User: The target is large ribosomal subunit protein uL23: MAMKPIQRSKDILSIILYPVVTEKVLTNMEKNNELDFIVRRDANKIEIKKAVEKLLGVRVVKVRTRIEKRGKRATVKLHPDYSASEAAARLGIM

The starting nanobody, numbered sequentially like the target, is: QVQLVESGGGLVQPGGSLRLSCAASGFSAGSKNSPILGWFRQAPGQGLEAVAAIFGLNGDTYYADSVKGRFTISRDNSKNTLYLQMNSLRAEDTAVYYCAAKLLVLAGDPEGYYYWGQGTLVTVSS

Folding the sequences together gives this model.
């Protein structure tokens, strides 16, 4: 089967592209209970919050976004009942 | 190396049922390397719609509003197989159904990380 390039509509499954793993992000994980992702450029903070909560089974209390060369970057702060370091370990990004 | 093979499509009358299967190889369906397994569909002249998914890290599920209560997604990790049980089928469910897996491993094209099967046609018609 030859697959045509698939234009996907924006849904909860398409929001998060990949995690960001840098020394600063790892420090912020511990210090601020935060995780960073590259997300679709057309994703808003509400969509990002829902997607991360569903992906990781956590509660997100704040989402910050900015545009970088790699695309839209989201920093998500987890509710204190959840550990960003534990969530990163479950994702296998360590 | 990653392969997804769908089966179980066919012709069914409104109100009928079908069960789709997706055999996966080249990765473990229940591992942290495959955090999203799902079914998508494309009706004639329409875009691709997410139908149902399992989040591999916690086992939680997602269903499109149009299929809630009628469709059930499940998996058998020992067989590395994903299922979609479709009940109370309607004409608007007619589509090619695709099995897909998202892997959260870094690559040059993150949107290419969804691996897709060939599709299986479901036709709901009198």

Every structure here is predicted, and every outcome comes from comparing computed interfaces rather than from measurement.

What happens with the nanobody mutations asparagine 58 to serine and aspartate 60 to asparagine?

Advisor: The modelled interface improves greatly, and this mutant becomes the working design. In CDR2, Asn58 only grazes the target, whereas Ser58 hydrogen-bonds to the backbone of target Lys54 and rests against Leu56. Binder Asn60 stays against that lysine, trading the aspartate's salt bridge for another bond to its backbone. Binder Leu57 also gains a backbone hydrogen bond to target Arg90. Short, neutral donors may seat the loop better, though neither mutation is tested alone.

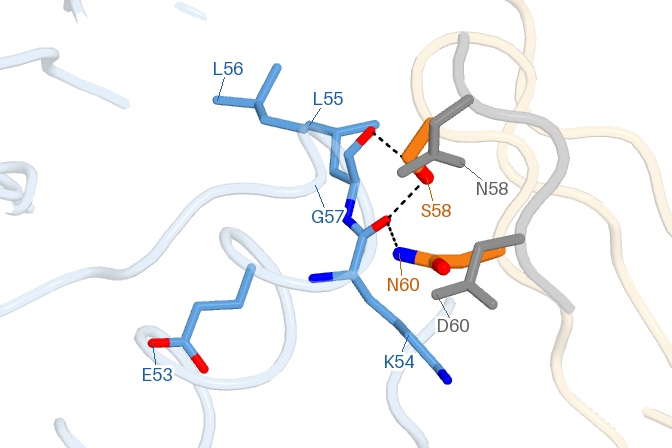
Asparagine 58 to serine and aspartate 60 to asparagine, with old side chains gray, new ones orange and target Glu53 through Gly57 blue. Throughout, dashed lines are the polar contacts of just the one model drawn; the description keeps to bonds found in a majority of the models.

User: What about leucine 57 to glutamine and leucine 104 to aspartate?

Advisor: The modelled interface deteriorates sharply, leaving no reliable placement for the nanobody. In the working design, Leu57 lies against target Arg90 and Leu91, and CDR3's Leu104 against target Leu55. Polar replacements probably suit these largely greasy contacts poorly.

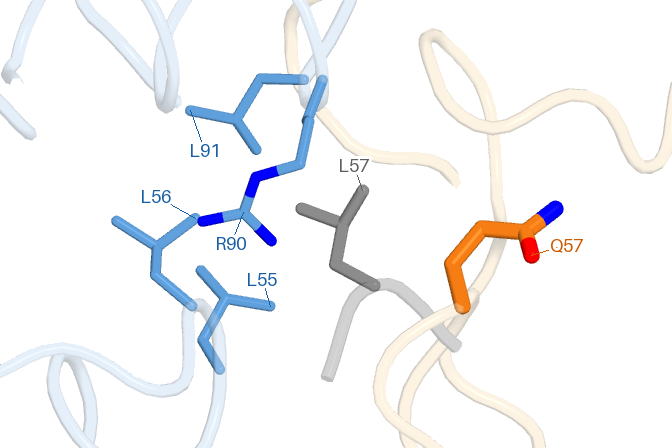
Leucine 57 to glutamine, overlaid on the earlier pose beside target Arg90 and Leu91.

User: And alanine 53 to valine, serine 58 to proline, aspartate 109 to asparagine and tyrosine 115 to arginine?

Advisor: The deterioration is large, and the pose becomes uncertain. Proline cannot donate serine's hydrogen bond, and valine may crowd target Leu13, which binder Ala53 touches. The two CDR3 residues have no stable contact to lose.

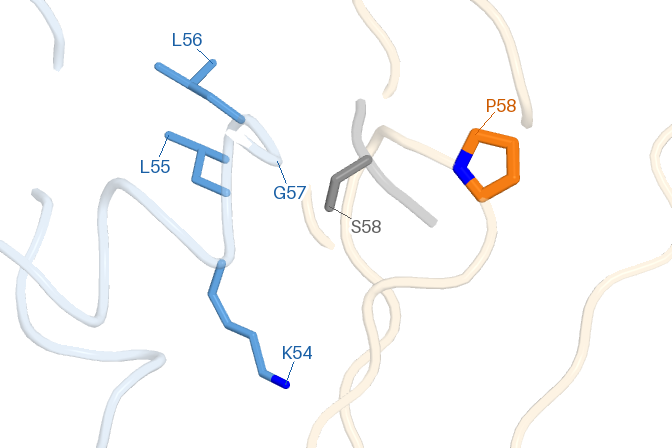
Serine 58 to proline, superimposed on the earlier pose near target Lys54 and Leu56.

User: How do serine 34 to alanine and tyrosine 113 to valine fare?

Advisor: The modelled interface is essentially unchanged, so the working design stays. Position 34 in CDR1 makes no lasting contact either way. Binder Tyr113's faint touch on target Met3 disappears, as does binder Ile36's packing against target Leu55, at little apparent cost.

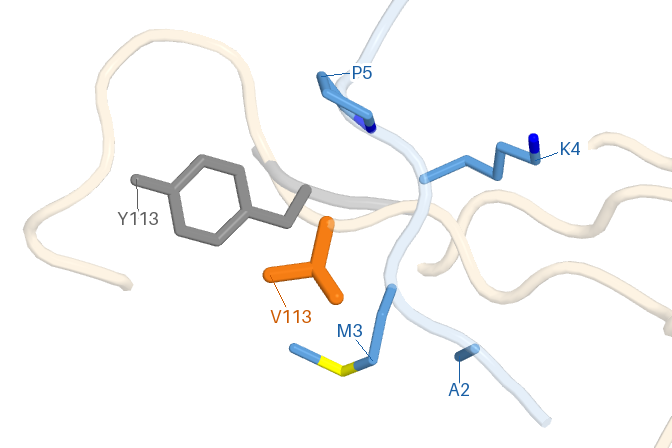
Tyrosine 113 to valine, with target Ala2 through Pro5.

User: What follows from phenylalanine 55 to serine, leucine 57 to tryptophan, asparagine 60 to glutamate and threonine 61 to aspartate?

Advisor: The modelled interface deteriorates severely, with no dependable pose. All four lie in CDR2. Serine removes the ring that covers target Leu13, Lys54 and Leu55, while glutamate cannot donate asparagine's hydrogen bond. Either loss could contribute.

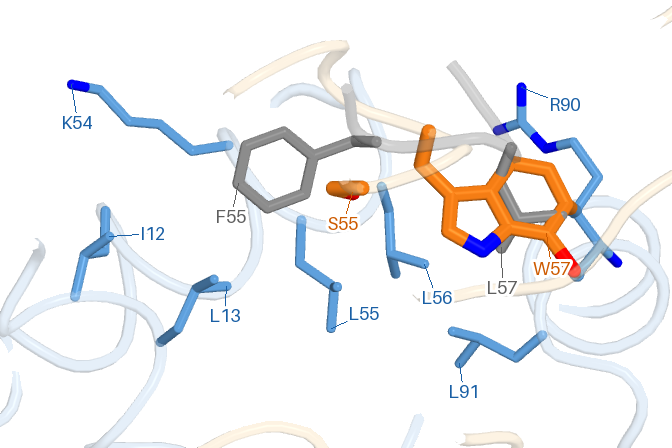
Leucine 57 to tryptophan and phenylalanine 55 to serine, near target Leu13, Leu55 and Leu91.

User: What of serine 58 to phenylalanine with tyrosine 114 to phenylalanine?

Advisor: This pair is far worse in the prediction and cannot be placed confidently. It removes hydroxyls from two residues that bond to the target backbone, serine at Lys54 and CDR3's tyrosine at Leu13.

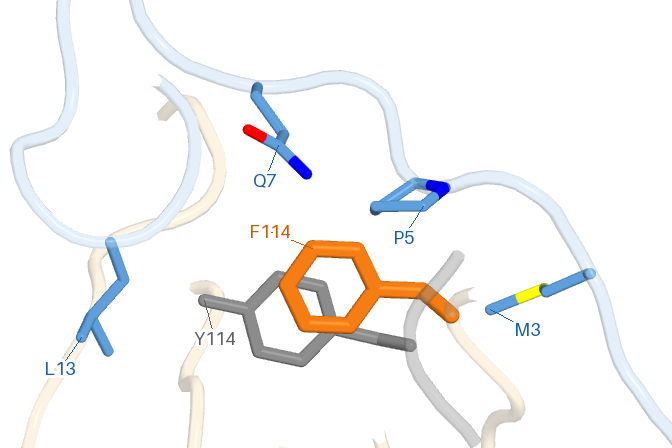
Tyrosine 114 to phenylalanine, with target Gln7 and Leu13.

User: And leucine 57 to tyrosine, lysine 102 to glutamate, proline 110 to leucine and tyrosine 115 to arginine?

Advisor: Together they make the modelled interface deteriorate steeply, and its geometry is unsettled. CDR3's Lys102 touches target Leu17 and hydrogen-bonds to its backbone, a role glutamate is unlikely to fill. Tyrosine may also be too bulky at binder position 57.

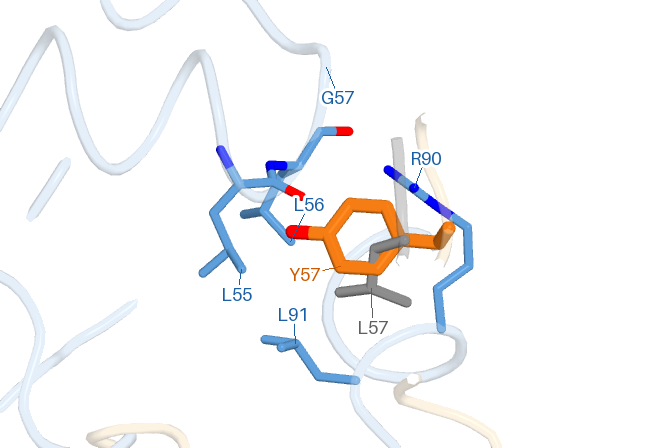
Leucine 57 to tyrosine, laid over the earlier pose by target Arg90 and Leu91.

User: How about leucine 57 to methionine, serine 58 to leucine, lysine 102 to tyrosine and proline 110 to methionine?

Advisor: A large deterioration results, without a trustworthy pose. The binder's Ser58 and Lys102 both bond to the target backbone, so replacing them may loosen CDR2 and CDR3 at once.

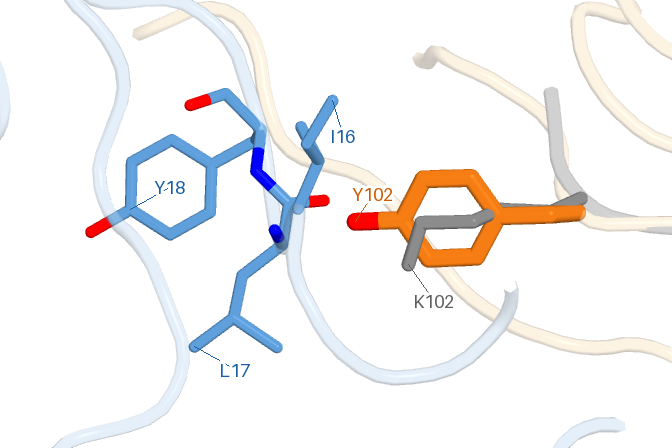
Lysine 102 to tyrosine, overlaid on the earlier pose near target Ile16 through Tyr18.

User: What do serine 58 to methionine, tyrosine 62 to phenylalanine, glutamate 111 to isoleucine and tyrosine 114 to phenylalanine do?

Advisor: The modelled interface deteriorates badly, and no clear arrangement emerges. Every mutation removes a polar group. Phenylalanine could preserve binder Tyr62's packing against target Ile12 and Leu13, so the hydrogen bonds from binder Ser58 and Tyr114 seem likelier losses.

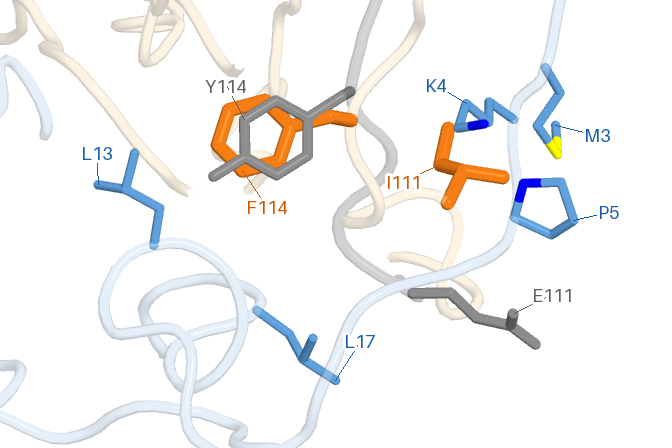
Tyrosine 114 to phenylalanine and glutamate 111 to isoleucine, with target Lys4, Leu13 and Leu17.

User: And serine 34 to threonine, leucine 57 to isoleucine, glutamate 111 to aspartate and tyrosine 113 to phenylalanine?

Advisor: The modelled interface improves, making this the working design. Binder Ile57 keeps leucine's packing against target Arg90 and Leu91 and adds Leu56, although the backbone bond to Arg90 goes, as does binder Phe40's contact with target Leu13. The other three new residues make no persistent contact. Isoleucine's branching may fit this patch better, but its contribution is not isolated.

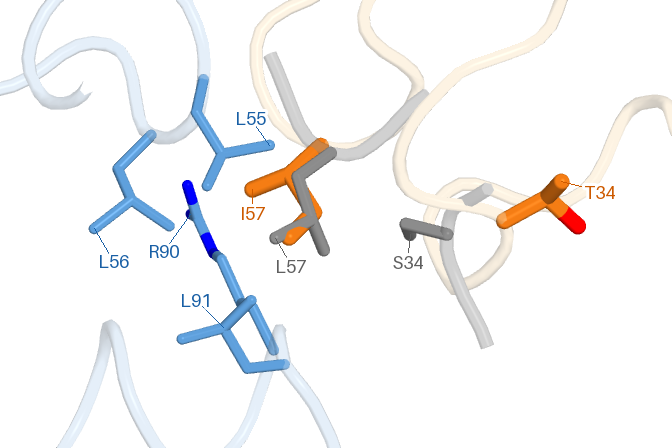
Leucine 57 to isoleucine and serine 34 to threonine, with target Leu56, Arg90 and Leu91.

User: What about phenylalanine 55 to leucine, serine 58 to histidine, lysine 102 to arginine and aspartate 111 to arginine?

Advisor: Here the modelled interface deteriorates greatly, and the pose is unreliable. CDR2 loses an aromatic contact and its small hydroxyl, while arginine may not reproduce binder Lys102's bond, now to the backbone of target Ile16.

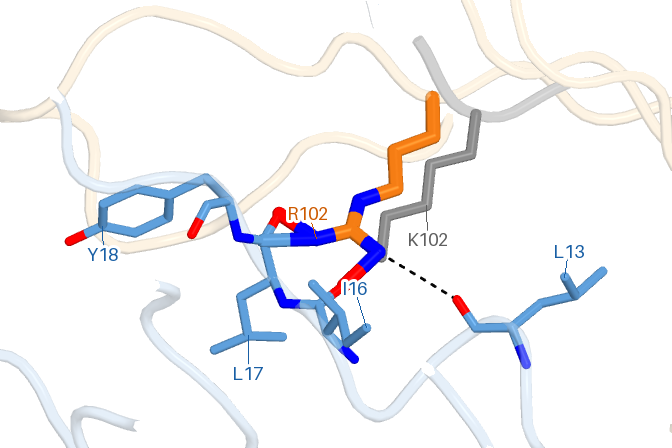
Lysine 102 to arginine, beside target Ile16 through Tyr18.

User: How do isoleucine 57 to phenylalanine and proline 110 to valine compare?

Advisor: They bring a large predicted deterioration. Binder Phe57 still meets target Arg90 and Leu91 but misses Leu56, and valine gives up proline's packing against target Tyr18. Binder Phe40 regains target Leu13 without making up the difference. Shape seems to matter beyond hydrophobicity.

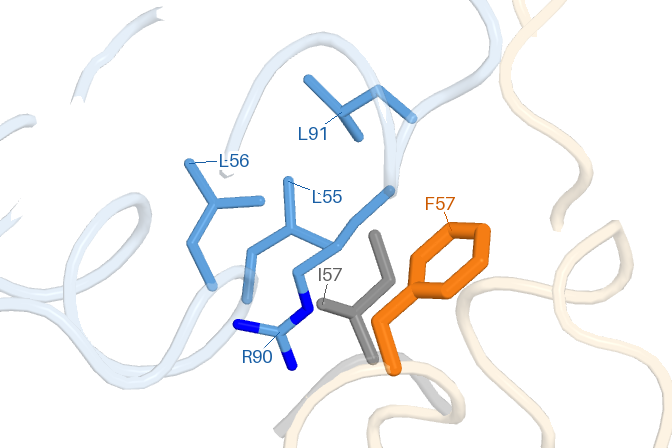
Isoleucine 57 to phenylalanine, near target Leu56, Arg90 and Leu91.

User: And serine 58 to lysine, tyrosine 62 to isoleucine, leucine 106 to phenylalanine and aspartate 109 to glycine?

Advisor: The modelled interface deteriorates drastically, with no credible placement. Besides replacing the bonding serine, this mutant reshapes the tyrosine against target Ile12 and Leu13 and the CDR3 leucine against target Ile93. Their effects cannot be separated.

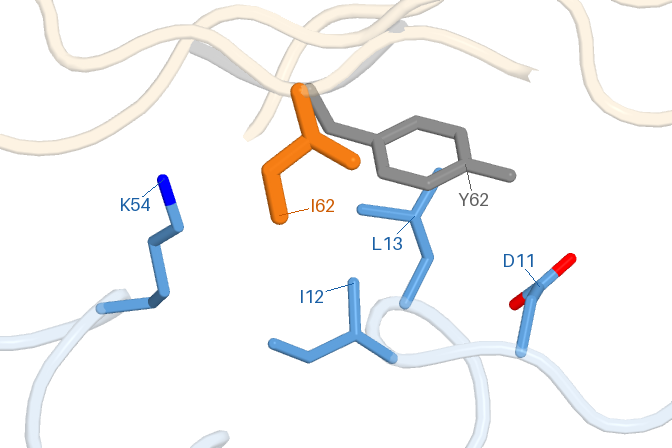
Tyrosine 62 to isoleucine, superimposed on the earlier pose by target Ile12 and Leu13.

User: What comes of asparagine 33 to tryptophan and leucine 104 to threonine?

Advisor: The modelled interface deteriorates. Binder Leu104 now rests on target Pro19, a contact the smaller, more polar threonine loses. That is the likelier cause, since position 33 in CDR1 has no stable contact before or after.

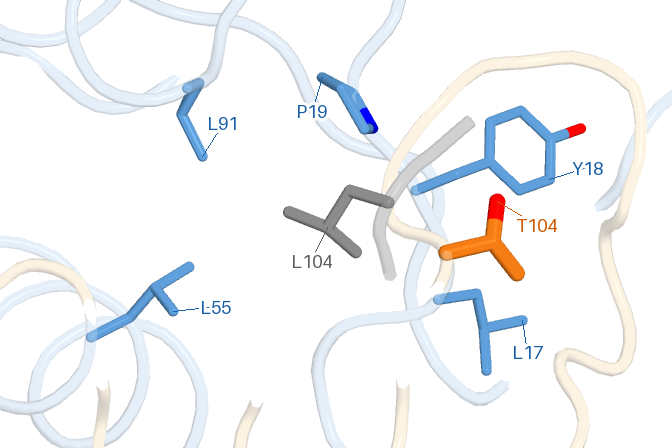
Leucine 104 to threonine, with target Tyr18, Pro19 and Leu55.

User: What about serine 58 to tyrosine and tyrosine 62 to glutamate?

Advisor: The prediction is far worse and yields no firm pose. Tyrosine may not fit serine's place against the target backbone, and glutamate would put charge beside the target's hydrophobic Ile12 and Leu13.

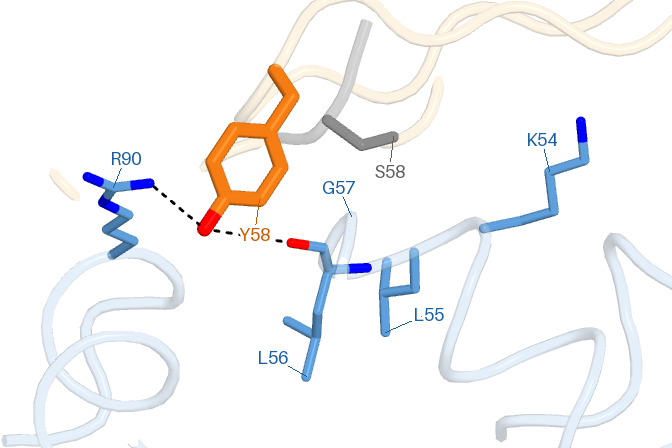
Serine 58 to tyrosine, near target Lys54 through Gly57.

User: And proline 110 to glutamate with tyrosine 114 to histidine?

Advisor: The modelled interface holds about level, and the working design is kept. Glutamate exchanges proline's packing against target Tyr18 for glancing contact with Leu17 and Arg40. Binder position 114 has no lasting contact in either design, and framework Trp116 loses its packing against target Met3. The contacts do not explain why these losses cost so little.

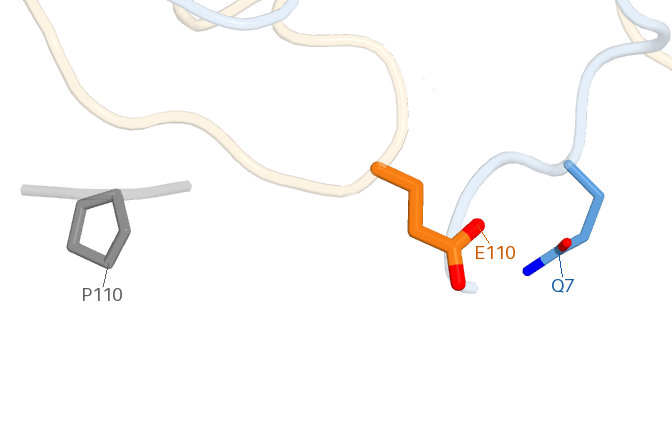
Proline 110 to glutamate, with the old binder overlaid on the new pose and target Gln7 drawn.

User: How do phenylalanine 55 to isoleucine and proline 110 to phenylalanine fare?

Advisor: The modelled interface deteriorates sharply. Binder Ile55 reaches the same residues as the ring it replaces, but Phe110 only brushes target Leu17 and Tyr18, and binder Ile57 loses target Leu56. A shift in CDR2 may contribute, though the contacts hardly explain so large a drop.

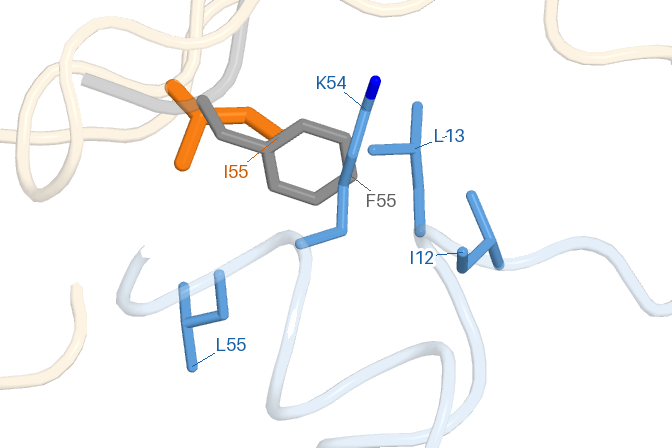
Phenylalanine 55 to isoleucine, with target Leu13, Lys54 and Leu55.

User: What of isoleucine 36 to valine and serine 58 to tyrosine?

Advisor: The deterioration is severe, leaving the pose in doubt. CDR1's Ile36 only skims target Leu13 and Leu55, so the large ring replacing binder Ser58 is the more plausible cause.

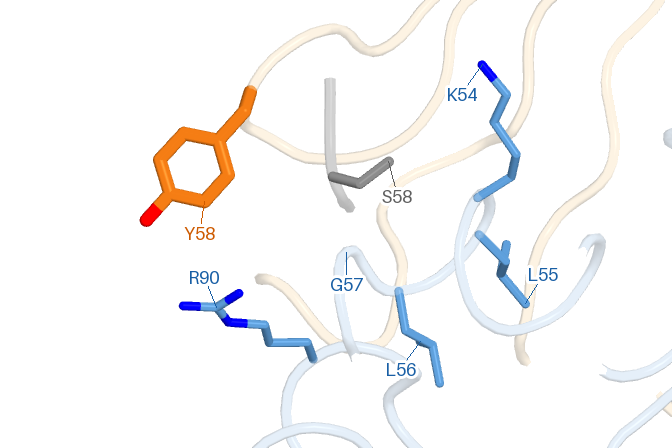
Serine 58 to tyrosine, laid over the earlier pose beside target Lys54 and Leu56.

User: Which design comes out best overall?

Advisor: The working design, whose predicted interface is confident and far better than the starting one. It carries Thr34, Ile57, Ser58, Asn60, Asp111 and Phe113: QVQLVESGGGLVQPGGSLRLSCAASGFSAGSKNTPILGWFRQAPGQGLEAVAAIFGISGNTYYADSVKGRFTISRDNSKNTLYLQMNSLRAEDTAVYYCAAKLLVLAGDPDGFYYWGQGTLVTVSS

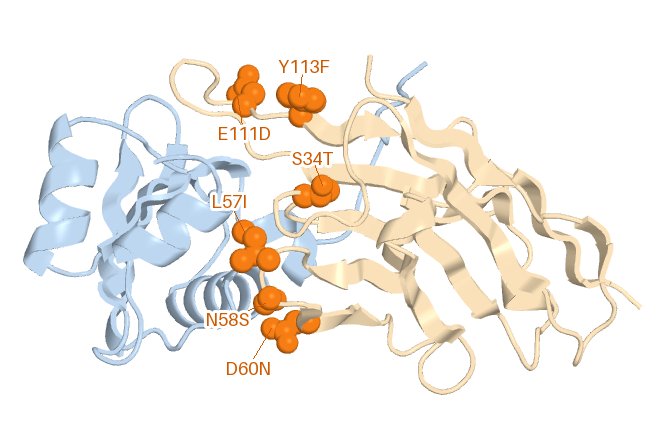
The whole final complex, with the target pale blue, the binder pale orange and side chains that differ from the start as orange spheres.

User: What does this target want from a binder?

Advisor: The predictions favor a CDR2 that combines hydrophobic packing with hydrogen bonds. Small Ala53 and aromatic Phe55 and Tyr62 gather around target Leu13, while the binder's branched Ile57 meets target Leu56, Arg90 and Leu91. The binder's short, neutral Ser58 and Asn60, plus Thr61's backbone, bond to target Lys54.

CDR3 adds a donor, Lys102, for the target backbone, and aliphatic Leu104 and Leu106 for target Pro19 and Ile93. Framework Phe40, Leu48 and Trp116 hold the target's N-terminal stretch. Binder positions 34 and 113 look tolerant, and 110 and 114 accept glutamate and histidine together.

The predictions disfavor bulk or proline at binder position 58, aromatics at 57, losing the rings at 55 and 62, and polar residues at 57 or 104. Each preference is an inference, because every mutant changes several residues at once.